The binder covers a mostly helical surface of a Roadblock/LAMTOR2 domain-containing protein from Croceicoccus. Helices near the two ends of the target chain form this surface, presenting leucines and a valine among polar and charged side chains. The binder is a nanobody of 116 residues. All structures and binding effects described here are model predictions, not experimental findings.

Target sequence: MAHATEVLHGFADLCRSLRYATILTDDGFEVASLSGEDNQNRRMASMASSMQALGDAVARDLRIGGSEYIIIAAETGYVIQLRVPEHMMVLAAHFDSAETVGKALSVARLAVSNMRALERDRAA

Starting nanobody sequence: QLQLVESGGGLVQAGGSMRLSCAASGSISSSIMGWHRQAPGKQRELVAAILDDVTAADDSVKGRFTISRDNTKNTVYLQMNSLKVEDTAVYYCARYPTSGGSSSYWGQGTQVTVSS

Structure prediction before any mutation:
């Protein structure tokens, strides 16, 4: 949806370390993305969907409630995958190491909240 | 076009406090508003941002800086406490993209200098 694309543009302006971001449905369909080739986007969507399913299964097995986010920290960057509340969607984003993971997570949460706010405005 | 005008910067001793204000020429409701800073020789970086009651902030300023907004005055504030010399920078107010837009709006900046 065009609204999700606007959220991703705002996200990129808030966080200089952001290299790639996409919003996906839980079953792996891309709703919006900032960049990337079509086959790269399909690979990222498939991988994000699999990660989300495994994360949900782990949280359920440990009885710690619903999963909220997944972070993969790597040598030169990290991936944050964050559930979009009240929607069957996930924000998946790749960052270099120019900013801290704590800052990136905070900005990602704000981006997801922006999506909710913009939907409320259109409904009015 | 929306205009953003920062004020409140200046010289302050380390350990002191300062409040920056950002007056917007139009409504800032439903917009992400924020503050960035650029220190000499460094890239501009996000300091804090706010949407409704949800905030994001750089780890180096958490607990010391508080972002807030007054939608009836179309004004955003940055309360800076326990200031350190490394907080010295030009501080910019920004409004981030919302529906229909793809670019952020930036103010001209206000200098904050923290002396030891």
């Amino acid at each position: 949806m065009a609204h999700a694309t606007e959220v991703l543009h705002g996200f990129a302006d808030l966080c200089r370390s952001l290299r790639y971001a996409t919003i996906l449905t839980d079953d792996g369909f891309e709703v919006a993305s900032l960049s990337g080739e079509d086959n790269q986007n399909r690979r990222m969507a498939s991988m994000a969907s699999s990660m989300q399913a495994l994360g949900d299964a782990v949280a359920r097995d440990l009885r710690i409630g619903g999963s909220e986010y997944i972070i993969i920290a790597a040598e030169t960057g990290y991936v944050i995958q964050l559930r979009v509340p009240e929607h069957m969607m996930v924000l998946a984003a790749h960052f270099d190491s120019a900013e801290t993971v704590g800052k990136a997570l905070s900005v990602a949460r704000l981006a997801v909240s922006n999506m909710r706010a913009l939907e409320r405005d259109r409904a009015a | 076009q929306l205009q953003l005008v920062e004020s409140g910067g200046g010289l302050v001793q380390a350990g002191g406090s300062m409040r920056l204000s950002c007056a917007a020429s139009g409504s800032i409701s439903s917009s992400i508003m924020g503050w960035h800073r650029q220190a000499p020789g460094k890239q501009r970086e996000l300091v804090a941002a706010i949407l409704d009651d949800v905030t994001a902030a750089d780890d180096s300023v958490k607990g010391r800086f508080t972002i807030s907004r007054d939608n009836t005055k179309n004004t955003v504030y940055l309360q800076m406490n326990s200031l350190k010399v490394e907080d010295t920078a030009v501080y910019y107010c920004a409004r981030y993209p919302t529906s229909g837009g793809s670019s952020s709006y930036w103010g001209q900046g206000t200098q904050v200098t923290v002396s030891s």

Numbering is sequential along each chain and follows no antibody scheme. At the start, the nanobody's Ile32, Leu46, Val54, Ala56 and Tyr96 together cover the target's Leu14, Val107 and Leu110, while its Asp52 and Asp58 form salt bridges with target Arg120 and Lys103, respectively. Each mutant is compared with the working design, the best so far, which is initially this sequence.

With serine 99 to leucine, in CDR3, the predicted complex is far looser than that of the working design. The serine only grazes target Glu6, Leu118 and Arg122, and the mutant cannot be placed reliably on the target. A hydrophobic side chain may suit these charged surroundings poorly, though such light contacts do not explain so large a loss.

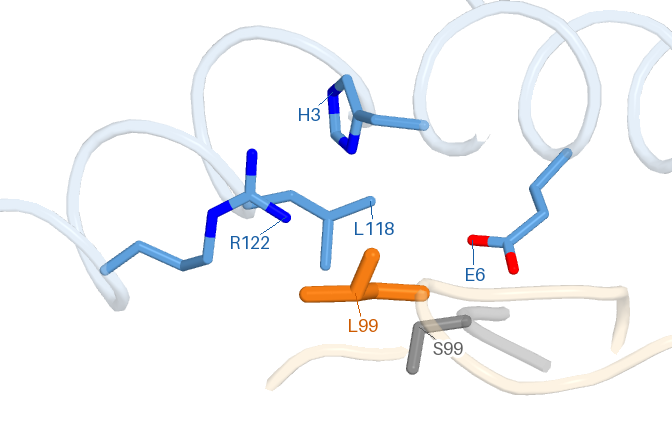
Serine 99 to leucine, with the old side chain in gray, the new one in orange, and target His3, Glu6, Leu118 and Arg122 in blue. Only one of the repeated predictions is pictured each time, with dashes for its possible hydrogen bonds; the description keeps to bonds found in a majority of the models.

The aspartate 58 to proline mutant is predicted to bind far worse. This CDR2 aspartate lies against target Lys103 and pairs with its charge. Proline has no charge and constrains the backbone, and either change could explain why no dependable binding arrangement emerges.

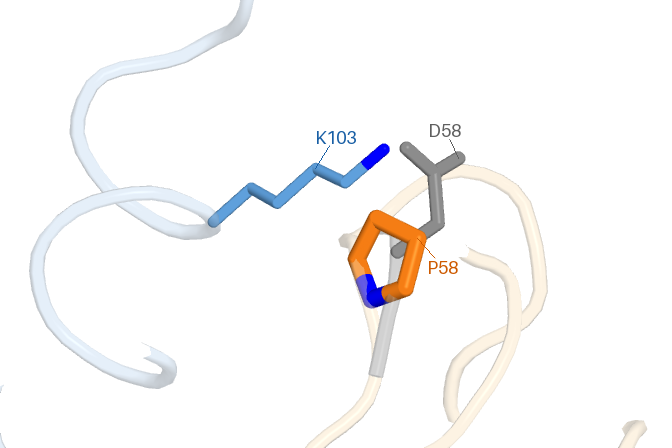
Aspartate 58 to proline, overlaid on the working design's pose beside target Lys103.

When leucine 51 to aspartate and aspartate 58 to arginine are introduced together, the modelled complex is far weaker, and its geometry is uncertain. Leu51, in CDR2, ordinarily rests on target Ser113 and Asn114. Aspartate probably sacrifices that packing, while arginine would face target Lys103 with a like charge. The two effects cannot be separated.

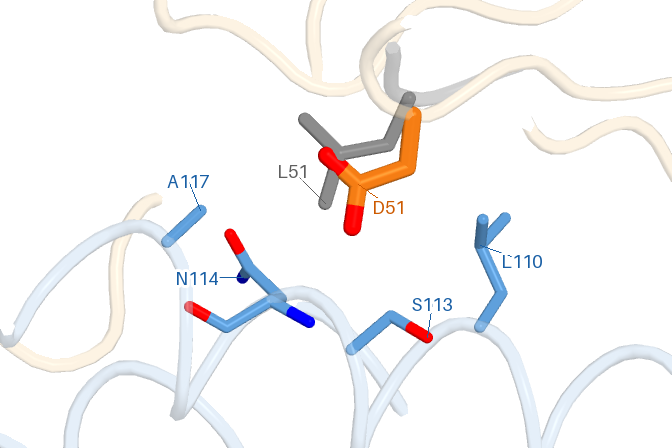
Leucine 51 to aspartate, overlaid on the working design's pose near target Leu110, Ser113, Asn114 and Ala117.

Carrying isoleucine 32 to aspartate, the binder is expected to fall far short of the working design. Ile32, in CDR1, reaches both helices, touching target Leu14, Leu110 and Asn114. The mutant has no reliable pose, plausibly because burying a carboxylate against leucines strips away its water without supplying a partner.

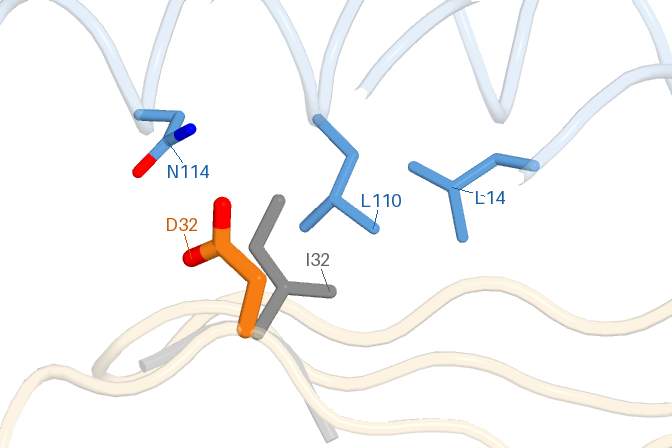
Isoleucine 32 to aspartate, overlaid on the working design's pose against target Leu14, Leu110 and Asn114.

Built into the working design, leucine 51 to tyrosine leaves predicted binding about the same. The ring keeps the contacts with target Ser113 and Asn114 and adds Leu110. Losses elsewhere may offset this: the hydrogen bonds from binder Ser30 to target Asp121 and from the binder's Leu46 backbone to target Lys103 disappear, as does binder Asp52's salt bridge. Leucine stays.

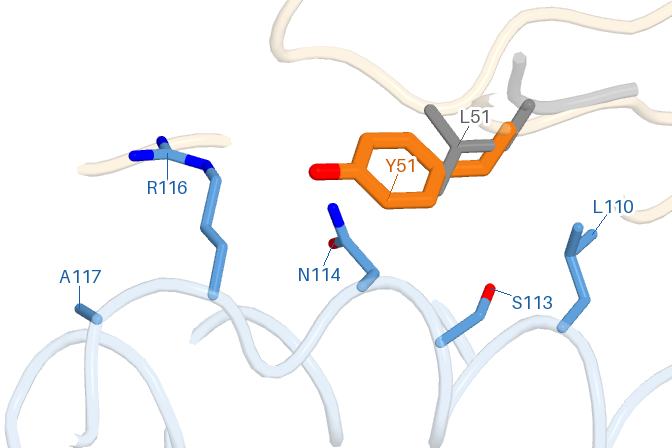
Leucine 51 to tyrosine, among target Leu110, Ser113, Asn114, Arg116 and Ala117.

The complex bearing serine 99 to glutamate is predicted to be about as tight as that of the working design. Glutamate settles against target His3, where serine makes only glancing contacts nearby, but the added packing brings no evident benefit, and the mutation is not kept.

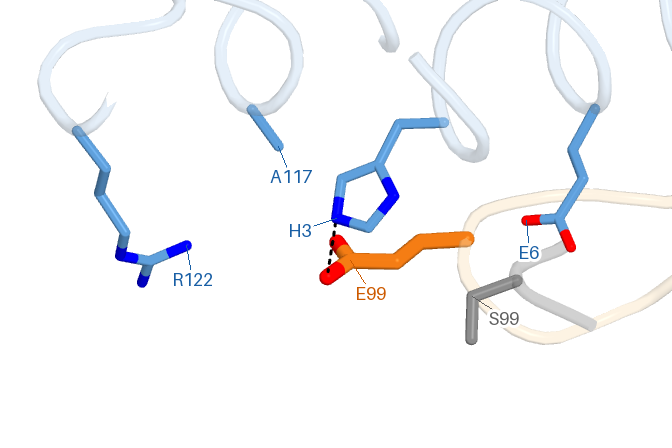
Serine 99 to glutamate, with target His3, Glu6, Ala117 and Arg122.

For the serine 30 to aspartate mutant, computed binding is essentially unchanged. This CDR1 position loses its hydrogen bond to target Asp121 and finds no lasting replacement, and binder Asp52 loses its salt bridge to target Arg120. Both links therefore seem dispensable, but with nothing gained, serine remains.

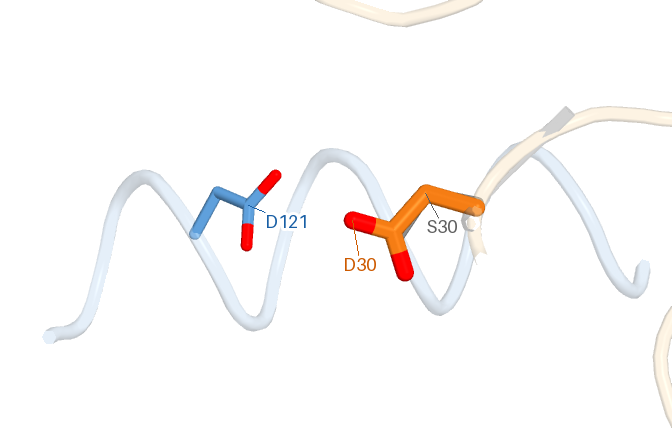
Serine 30 to aspartate, shown with target Asp121.

When serine 99 to aspartate is introduced, the predicted strength of the complex is much the same. The new carboxylate sits close to the like charge of target Glu6. Water may screen the repulsion at this lightly engaged position. The working design is unchanged.

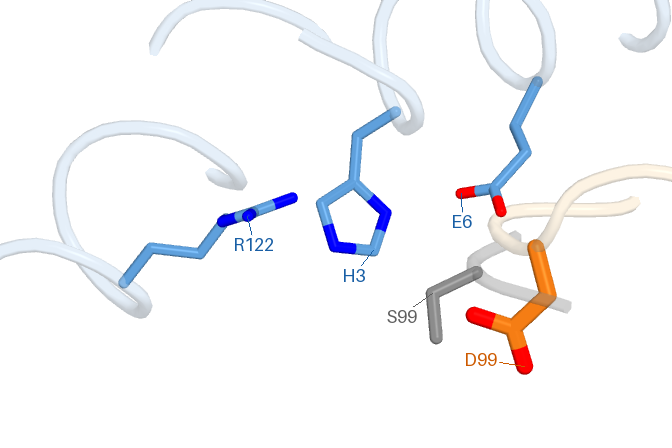
Serine 99 to aspartate, near target His3, Glu6 and Arg122.

With alanine 56 to glutamine, the binder is predicted to underperform the working design by a wide margin. This CDR2 alanine nestles against target Ser106, Val107 and Leu110, whereas the mutant finds no convincing fit. A long polar side chain probably has too little room here.

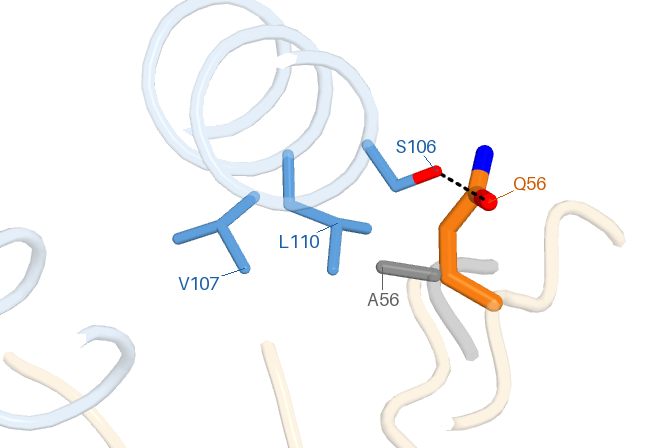
Alanine 56 to glutamine, beside target Ser106, Val107 and Leu110.

Placed in the working design, alanine 49 to glutamate greatly loosens modelled binding and leaves the pose uncertain. Ala49, in CDR2, only brushes target Leu14 and Leu110, but glutamate would presumably push bulk and charge toward those leucines. A residue can make little contact and still be hard to replace.

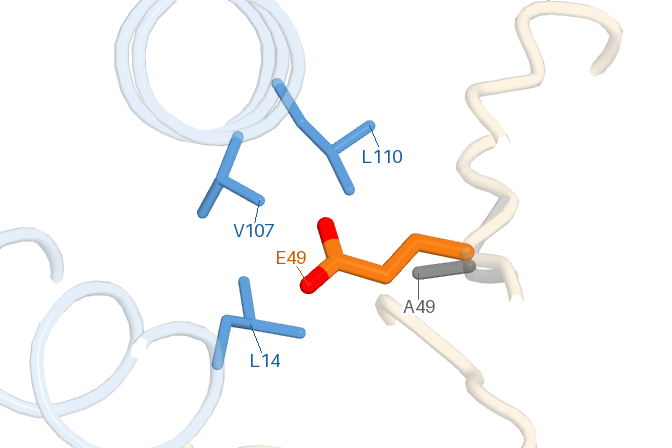
Alanine 49 to glutamate, overlaid on the working design's pose near target Leu14, Val107 and Leu110.

The complex formed with serine 99 to glutamine is expected to be no different in strength, so serine is retained. Glutamine lies against target Glu6, which serine scarcely reaches. Glutamate, aspartate and glutamine are all tolerated here while leucine is not, suggesting that polarity matters more than any particular contact.

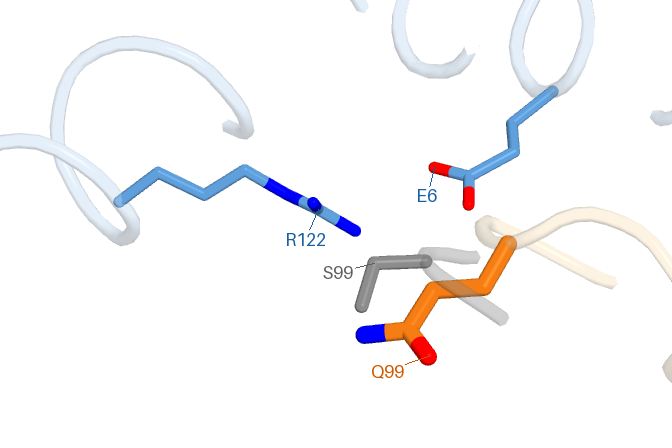
Serine 99 to glutamine, with target Glu6 and Arg122.

The glycine 101 to threonine mutant is predicted to bind better and becomes the working design. This CDR3 glycine has no stable target contact, and threonine merely skims target Glu6. Elsewhere, binder Pro97 gains packing against target His9, while binder Asp52 loses its salt bridge. The benefit may be indirect, with the less flexible threonine steadying the loop.

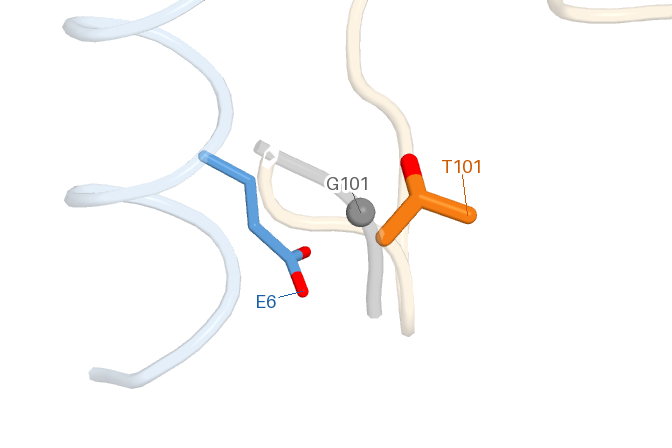
Glycine 101 to threonine, near target Glu6.

When valine 54 to aspartate is added, the computed complex is tighter, and this mutation is carried forward too. The CDR2 position trades packing against target Leu110 for a hydrogen bond to target Ser113. Unlike position 32, it apparently lies where a carboxylate can find a suitable polar partner.

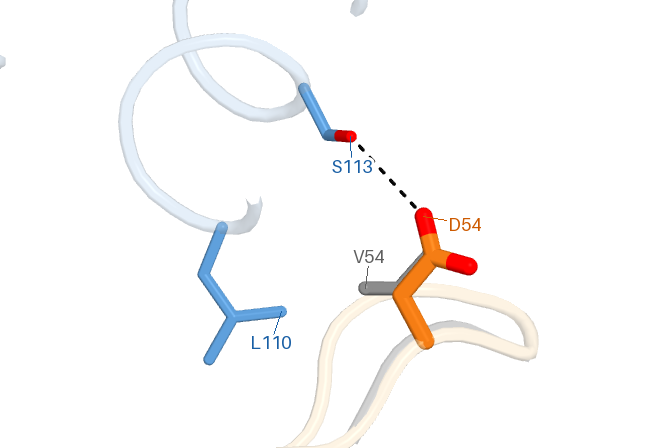
Valine 54 to aspartate, beside target Leu110 and Ser113.

Given isoleucine 32 to valine together with glycine 100 to arginine, the binder falls far below the working design in predicted binding, with no trustworthy pose. Valine may fill the space against target Leu14, Leu110 and Asn114 less completely. Arginine may distort CDR3, where the glycine lightly touches target Glu6. Either or both could be responsible, and neither is kept.

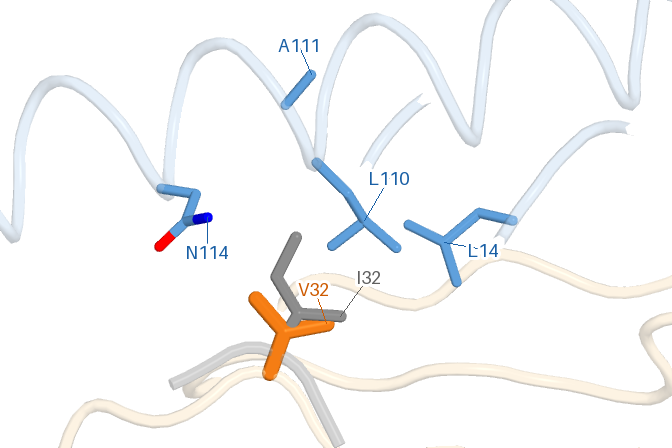
Isoleucine 32 to valine, among target Leu14, Leu110, Ala111 and Asn114.

Built into the working design together, aspartate 54 to glutamine and threonine 55 to arginine tighten predicted binding, and both are adopted. Glutamine keeps the hydrogen bond to target Ser113, adds one to the backbone of target Arg109, and restores packing against target Leu110. Arginine makes no persistent contact, whereas threonine grazes target Ser106 and Leu110. The contacts point toward glutamine, but no mutant isolates its contribution.

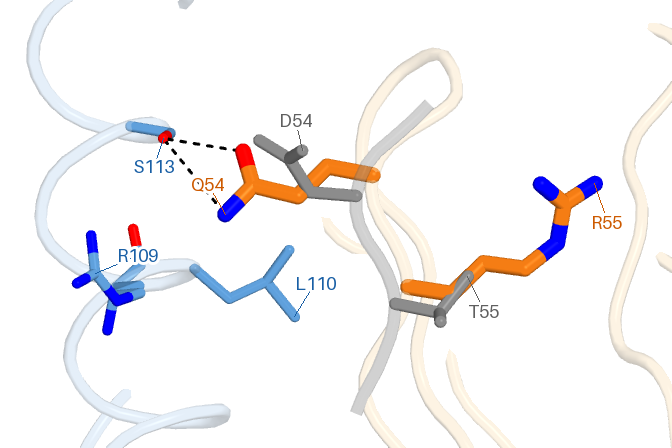
Aspartate 54 to glutamine and threonine 55 to arginine, with target Arg109, Leu110 and Ser113.

The complex bearing glutamine 54 to aspartate and glycine 100 to serine is predicted to be far looser, so the working design stands. Aspartate holds on to target Ser113 but gives up Arg109 and Leu110. In CDR3, backbone hydrogen bonds from position 100 to target Glu6 and from Ser102 to target His9 are lost. Both loops surrender contacts, so the decline cannot be assigned to one mutation.

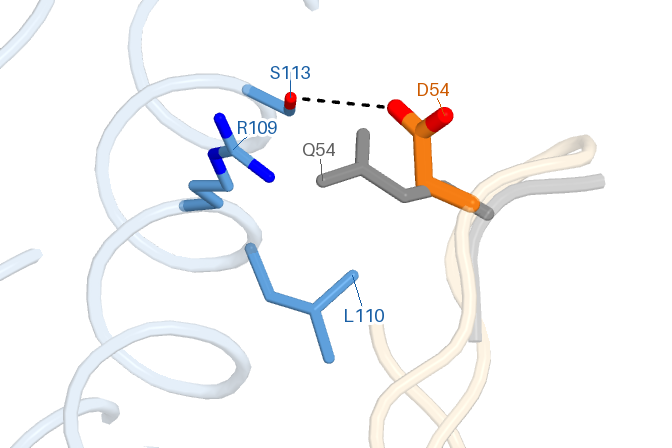
Glutamine 54 to aspartate, beside target Arg109, Leu110 and Ser113.

The best design overall differs from the start by valine 54 to glutamine, threonine 55 to arginine and glycine 101 to threonine. It is predicted to bind far better than the starting nanobody, and its confidently modelled interface again includes the salt bridge from binder Asp52 to target Arg120.

Final nanobody sequence: QLQLVESGGGLVQAGGSMRLSCAASGSISSSIMGWHRQAPGKQRELVAAILDDQRAADDSVKGRFTISRDNTKNTVYLQMNSLKVEDTAVYYCARYPTSGTSSSYWGQGTQVTVSS

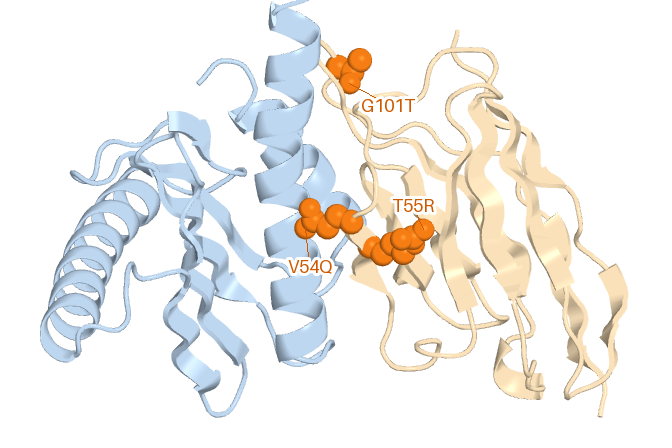
The whole final complex, with the target in pale blue, the binder in pale orange, and side chains that differ from the start as orange spheres.

For this target, the predictions favor a binder that covers Leu14, Val107 and Leu110 with closely fitting, largely nonpolar side chains. On the nanobody, that means Ile32 and a small residue at 56, accompanied by Leu46 and Tyr96, which are not varied. Nearby, position 51 accepts leucine or tyrosine, and aspartate is favored at 58, opposite target Lys103. Position 54 does well with a polar side chain that reaches target Ser113, best of all as glutamine paired with Arg55. In CDR3, the favored combination is a polar residue at 99 and threonine at 101, with glycine the cautious choice at 100, although its replacements appear only in double mutants. The changes to avoid, on these predictions, are negative charge at 32 or 49, a long polar side chain at 56, loss of the aspartate at 58, and leucine at 99.